The target is an ABC-type transport auxiliary lipoprotein component domain-containing protein.

Target sequence: MTFHCRSLIVGLTLLLAACGSAERFAVSTPPVTEKVRIAFSSVEVRDVSLPSYAAADEIHLQAADGTLKSSSDVLWADAPERAVALELSRNLAQMTGRAIASEPWPFEAFPSARLELRFSDLVATSDGVFRTTGQYFVAVRDGGRERSGLFDLSVSFDPKGGPNAIAKARGQLILDLSRYIAVNGLK

Starting minibinder: LLTLLVLIFIAAFFAFVRRYRRRARRSPNRRRARRRAERQLRELYRASEEVLFQEYEREASGMSRRDRRRFLRRFQRLMFVFYRAYPFARNLIR

Modelled complex:
Amino acid sequence: MTFHCRSLIVGLTLLLAACGSAERFAVSTPPVTEKVRIAFSSVEVRDVSLPSYAAADEIHLQAADGTLKSSSDVLWADAPERAVALELSRNLAQMTGRAIASEPWPFEAFPSARLELRFSDLVATSDGVFRTTGQYFVAVRDGGRERSGLFDLSVSFDPKGGPNAIAKARGQLILDLSRYIAVNGLK
Amino acid sequence: LLTLLVLIFIAAFFAFVRRYRRRARRSPNRRRARRRAERQLRELYRASEEVLFQEYEREASGMSRRDRRRFLRRFQRLMFVFYRAYPFARNLIR
């Protein structure tokens, strides 16, 4: 039973290299610099509905041929459906100065409106575009006019900037979406 | 009846969490199991909320304006408790 010492060292080194830890990328929200007046004194933001690939922990990148690629080592820091709702809530609160909160509603008085989003896609492409399409719904409690609308937005990012560039682009895209909804759905 | 329904749905949240925790020990993919459990609890929460509002509307439909205002405030307080129980149960899933 004779083992080569160098083979054991290489074997152990490979085991250490194979014991990779997943990296988690947090989305930082860009500063909100504009103010938007809205019709509602308060809005509850429901958790969003994302397609399966966008709701997953893994960060997906769409290749030129349309296939989605991901790695078990490259992850979102937070659950995307919850994270996007929190980002929307924060953005809208800063834009409007109104009582905006994600579900569950934290106050005793019920919200004036509820905002729900259903995404058809939310994906970064290999050529440097983070795009989203979907539909928003504004349910109004006190008999006011209920609203809905479609959105189709995108943000450019550096395709060579790795997962941090992708995460930054998502943050900007959700800010752009927040502005779009405030102007088109909440007025 | 609304108080009883709130208590039943809160109990259902914690019964679901207890069942999930027992089953999670046997799951090979804990991240996927956790995500699925979070979605299922959210669906239970939304379904429970809908039932509570439907029952509120049913009971309120025959009330005077004065009685409806008192009933609304009581319902708001019950829902405040209900809205606190859900995130507490959700945090136990992680």

All structures and changes in binding described here come from computation, not from measurement.

The first candidate makes two replacements in the starting design, E49K and F75V. E49, on the binder's second helix, forms salt bridges with target R46 and R114, while F75, on the third helix, rests against target F110. Predicted affinity decreases sharply, and the candidate cannot be placed on the target with any confidence. A lysine facing those arginines would turn attraction into repulsion, and valine may be too short to reach F110, but the two effects cannot be separated. The starting design remains the reference, the best design so far.

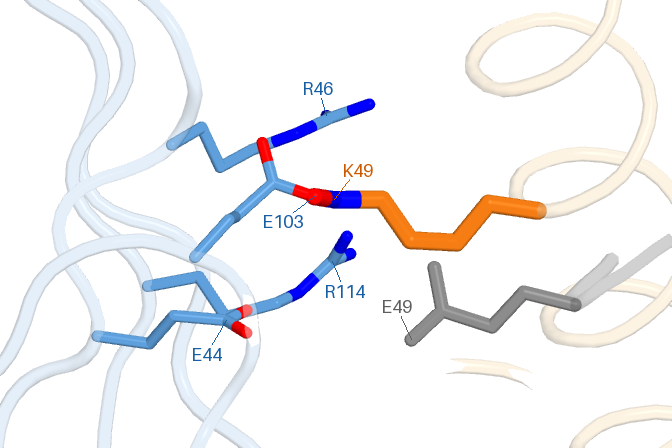
E49K beside target E44, R46, E103 and R114, with the old side chain in gray, the new one in orange and the target's residues in blue. In every panel, a dashed line is a polar contact in that particular model; the discussion ignores those that don't recur across predictions.

The second candidate combines M79L and Y86F on the third helix, where M79 leans on target F110 and Y86 on target P104. Computed binding goes down a long way, again without a reliable bound structure. Both replacements look conservative, yet leucine is branched where methionine is slender and flexible, and phenylalanine lacks tyrosine's hydroxyl. Either difference could matter, and neither replacement is kept.

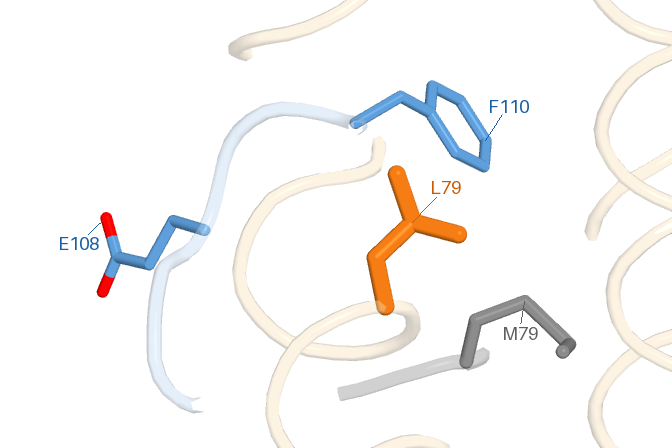
M79L, shown with target E108 and F110.

Next comes E49M alone, which puts an uncharged side chain of similar length in place of the glutamate paired with target R46 and R114. It is predicted to weaken binding greatly, and no dependable binding mode emerges. Since nothing else changes, the loss belongs to position 49. The likely reason is that methionine can fill the space but cannot balance the arginines' charge.

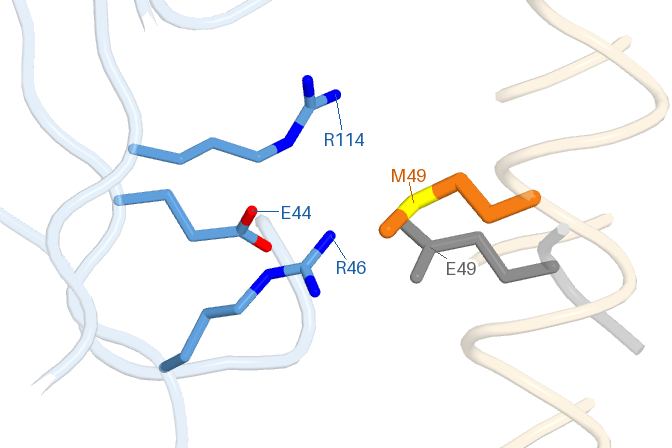
E49M, with target E44, R46 and R114 nearby.

The fourth candidate pairs F75L with F80V. In the reference, F75 touches target F110, and F80 lies against F107 and E108 of the same target loop. Predicted affinity decreases steeply, leaving the binder's position uncertain. Shrinking both aromatic residues at once may take too much surface away from this loop, though the result does not say which replacement costs more. Both are dropped.

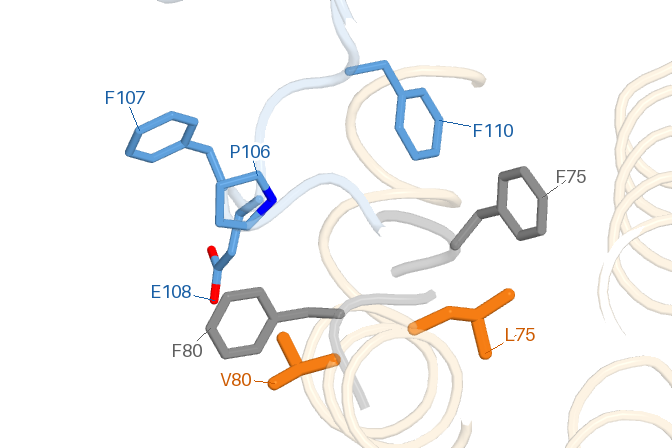
F80V and F75L, with the variant laid onto the earlier design's pose, near target P106, F107, E108 and F110.

With E49I, the glutamate that bridges to target R46 and R114 becomes a branched, hydrophobic residue. Computed binding goes down, and once more there is no trustworthy complex to inspect. Lysine, methionine and isoleucine differ in shape, but all lack a carboxylate, so the simplest reading is that this site needs negative charge. E49 stays.

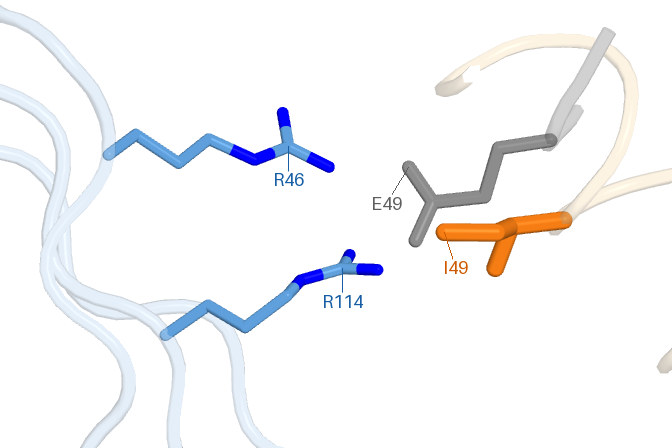
E49I, facing target R46 and R114.

The sixth candidate carries Y83N on the third helix. The tyrosine sits against target P104 and makes a hydrogen bond to target R114. Here predicted affinity increases substantially. The asparagine keeps the P104 contact and gives up the hydrogen bond to R114, while binder R46 now packs against the target's own R46. That exchange does not obviously account for so large a gain. One possibility is that the bulky ring holds the helices slightly off the target, and a small polar side chain lets them settle. This candidate becomes the reference.

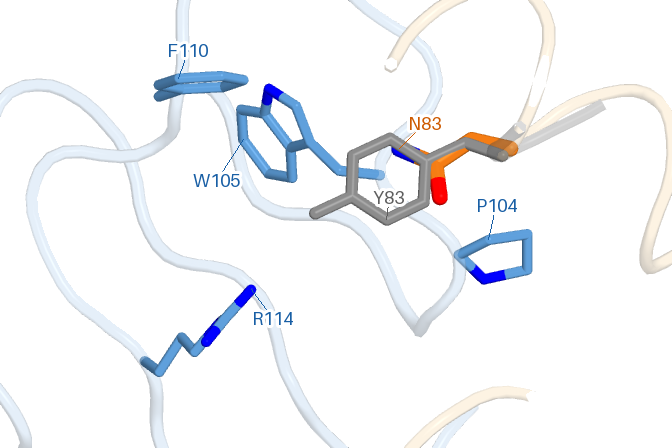
Y83N among target P104, W105, F110 and R114.

On that background, the next candidate adds R35H and F80L. R35, on the second helix, has a salt bridge to target D57 and touches target A79, while F80 now covers target P106, F107 and E108. Together the replacements are predicted to strengthen binding. H35 holds D57 through a hydrogen bond, and L80 keeps F107 and E108 but no longer reaches P106. The neighboring binder arginines also gain contacts: R31 packs against target L75, R34 pairs with target D57, and R39 with target E81. Shorter side chains may let the binder seat itself so that these arginines can engage, although this comparison cannot credit either replacement separately. Both are carried into the new reference.

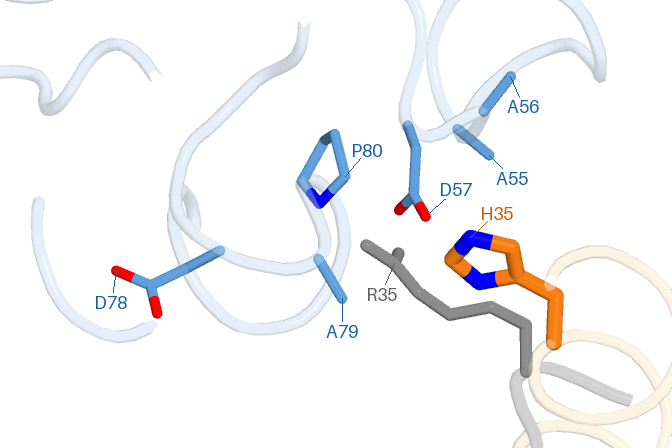
R35H, with target A55, A56, D57 and A79 among the surrounding residues.

The eighth candidate, L80F, restores phenylalanine where the leucine touches target F107 and E108. Computed binding goes down. The ring regains P106, but farther along the interface binder R31 loses its contact with target L75. With H35 and N83 in place, then, leucine is the preferred residue, even though it touches less of the loop. The larger ring perhaps shifts how the binder sits. The reference keeps L80.

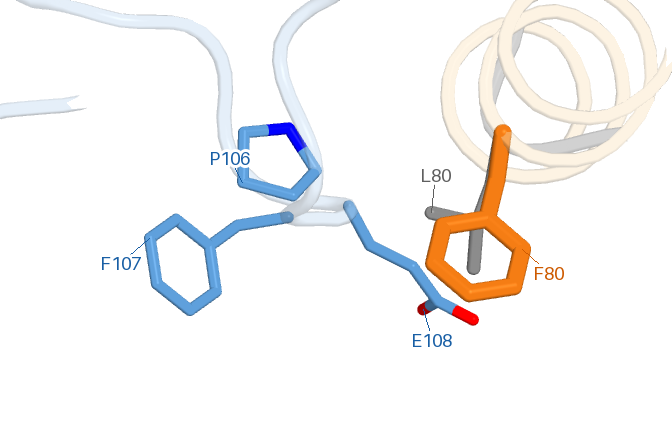
L80F against target P106, F107 and E108.

Another candidate couples L80F with R32K. R32 lies on the second helix with no persistent target contact, and L80 again starts out against target F107 and E108. Predicted affinity decreases. K32 finds no partner, and F80 extends to P106 as before. The phenylalanine is the likelier cause, given its effect alone. The contact between binder R31 and target L75 is not lost this time, so its loss cannot be the whole explanation. Neither replacement is retained.

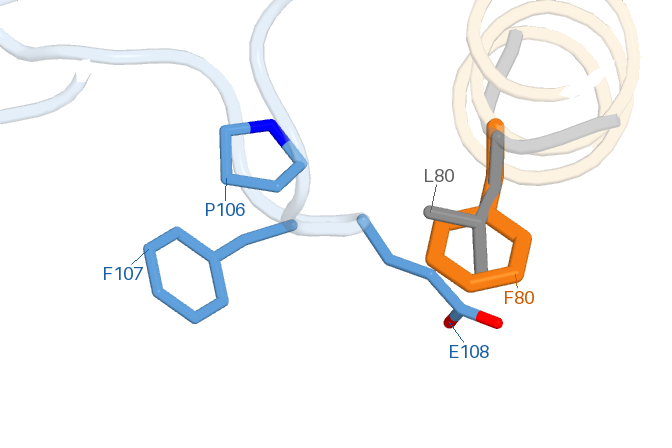
L80F in the candidate that also carries R32K, with target P106, F107 and E108.

The tenth candidate joins L80F to R36E, changing the leucine on target F107 and E108 and reversing the charge of a second-helix arginine that has no regular partner on the target. This pair is predicted to weaken binding. E36 stays out of contact, F80 touches only F107 and E108, and binder R31 comes away from target L75. Phenylalanine is thus disfavored with or without the P106 contact, which points to overall fit more than to any single interaction. Whether R36E adds to the loss is unclear, and the reference stands.

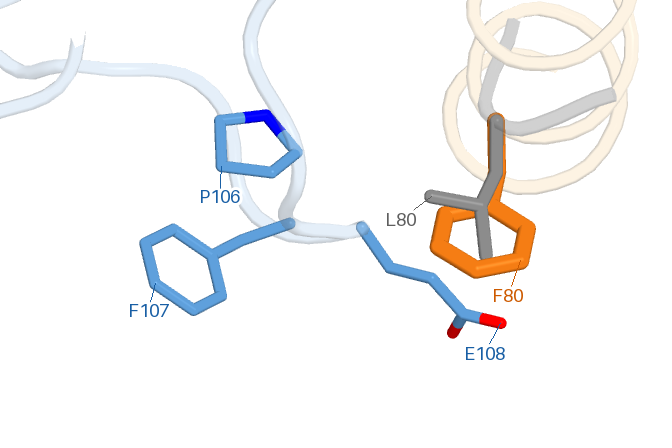
L80F in the candidate that also carries R36E, with target P106, F107 and E108.

A11G and R66E follow, on the first and third helices respectively. Neither original residue is in lasting contact with the target. Computed binding is essentially unchanged, and the new residues also stay clear of the interface. Glycine usually makes a helix less stable, and the glutamate reverses a charge, but the pair seems to be tolerated because neither position engages the target. With no gain to keep, the reference is left as it is.

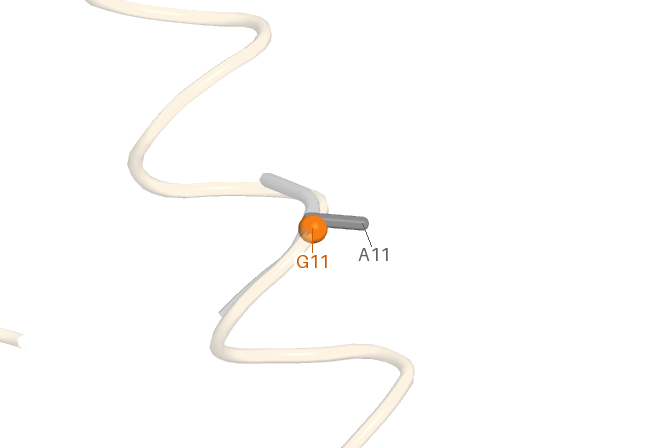
A11G, with no target residue close enough to be drawn.

The twelfth candidate is R90E, near the end of the third helix. R90 packs against target R82 despite their shared positive charge. Predicted affinity decreases. The glutamate forms no salt bridge with R82 and instead ends up near the negatively charged target D47, while the packing between binder R46 and target R46 disappears. The replacement apparently trades one like-charge neighbor for another and sacrifices packing as well. Arginines can stack against each other, so such a pair need not be a defect. R90 is kept.

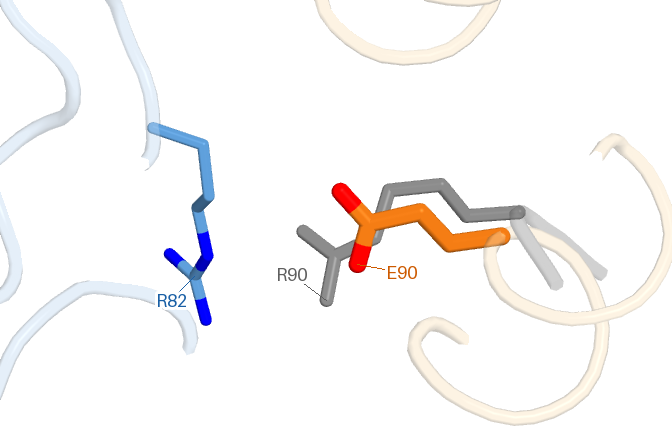
R90E beside target R82.

Q76E and M79V are then made together on the third helix. Q76 lies against target E108 and F110, and M79 against F110. Computed binding goes down drastically, and no credible bound arrangement is found. A glutamate at 76 would bring negative charge up to E108, and valine at 79 would shorten the reach toward F110. Both candidates that replace M79 suffer large predicted losses, but each has a second replacement, so the methionine's importance is only suggested. The reference does not change.

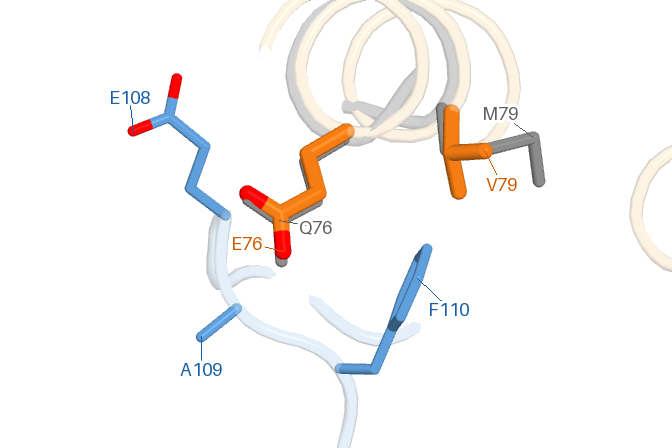
Q76E and M79V alongside target E108, A109 and F110.

The fourteenth candidate, H35Y, replaces the histidine that hydrogen-bonds to target D57. Predicted affinity stays about level. The tyrosine packs against target A55 instead, and binder R34 comes close to the similarly charged target R24. The new packing may offset the lost hydrogen bond, or that bond may matter little while binder R31 and R34 can pair with D57. The reference retains H35.

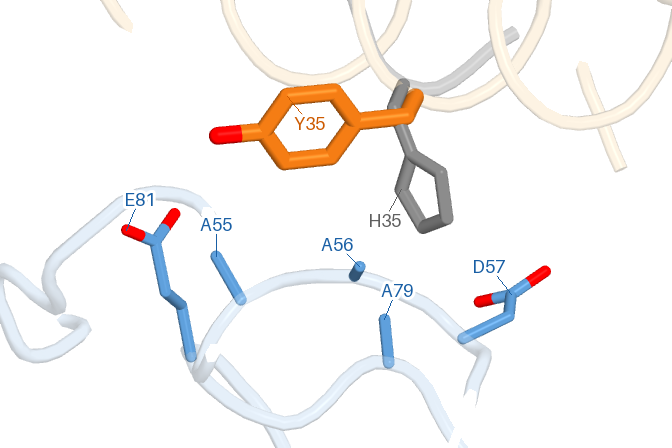
H35Y near target A55, A56, D57, A79 and E81.

The fifteenth candidate brings together R42E and R73K. R42, on the second helix, packs against target D47 and forms salt bridges with D47 and E81, whereas R73, on the third, only grazes target E108. The combination is predicted to weaken binding severely. E42 sits near the acidic target residues D47 and E103, and K73 remains as marginal as the arginine was. Binder R90 picks up a salt bridge to D47, and binder R31 loses target L75. Reversing a charge within an acidic patch is the probable cause, although R42E is not tested alone. Both replacements are discarded.

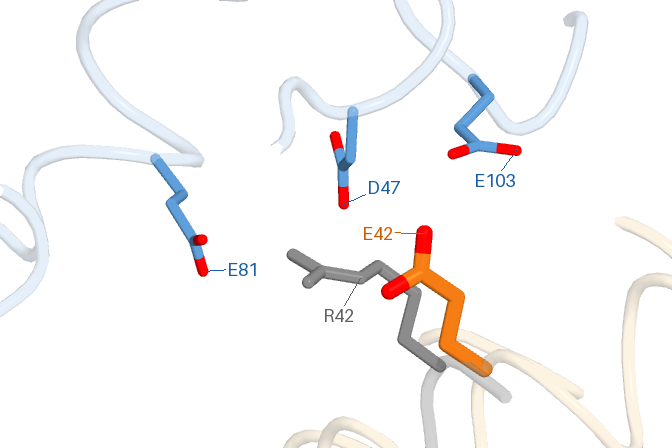
R42E amid target D47, E81 and E103.

The best design overall is the seventh candidate, which carries R35H, F80L and Y83N. Its predicted affinity is far higher than that of the starting design, and its interface is modelled with confidence.

Final sequence: LLTLLVLIFIAAFFAFVRRYRRRARRSPNRRRARHRAERQLRELYRASEEVLFQEYEREASGMSRRDRRRFLRRFQRLMLVFNRAYPFARNLIR

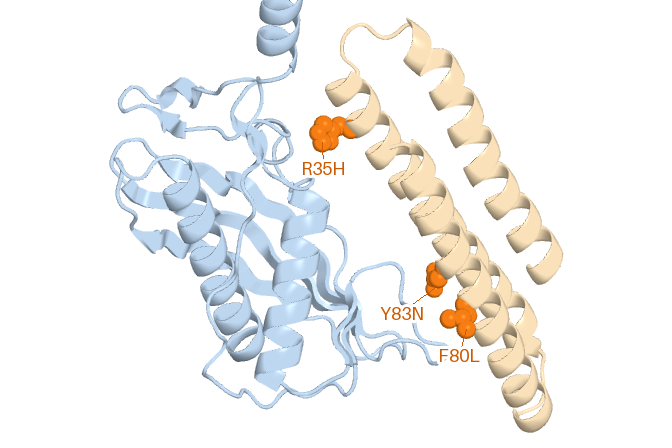
The whole final complex, with the target in pale blue, the binder in pale orange and the side chains that differ from the start as orange spheres.

For this target, the predictions favor a binder with matched charges along its second helix and well-fitted packing along its third. Binder position 49 should be acidic, to meet target R46 and R114, and position 42 appears to need a positive charge for target D47 and E81. Binder R31, R34, R39 and R46 extend that pattern to target D57, E58, E81 and E103, though they are never varied. Position 35 accepts histidine or tyrosine about equally, and position 90 prefers arginine to glutamate.

Target F110 is surrounded by binder F53, L72, F75, Q76 and M79, a largely hydrophobic cluster best left intact, though the evidence comes only from paired replacements. Binder Y45, Y86 and P87 cover target P104. Between these patches, smaller side chains do better in the predictions: leucine over phenylalanine at 80, and asparagine over tyrosine at 83, where in the final model it touches P104 and hydrogen-bonds to the backbone of target W105. The things to avoid are losing the charge at 49, placing glutamate near target D47, trimming the side chains around F110, and restoring aromatic bulk at 80 or 83.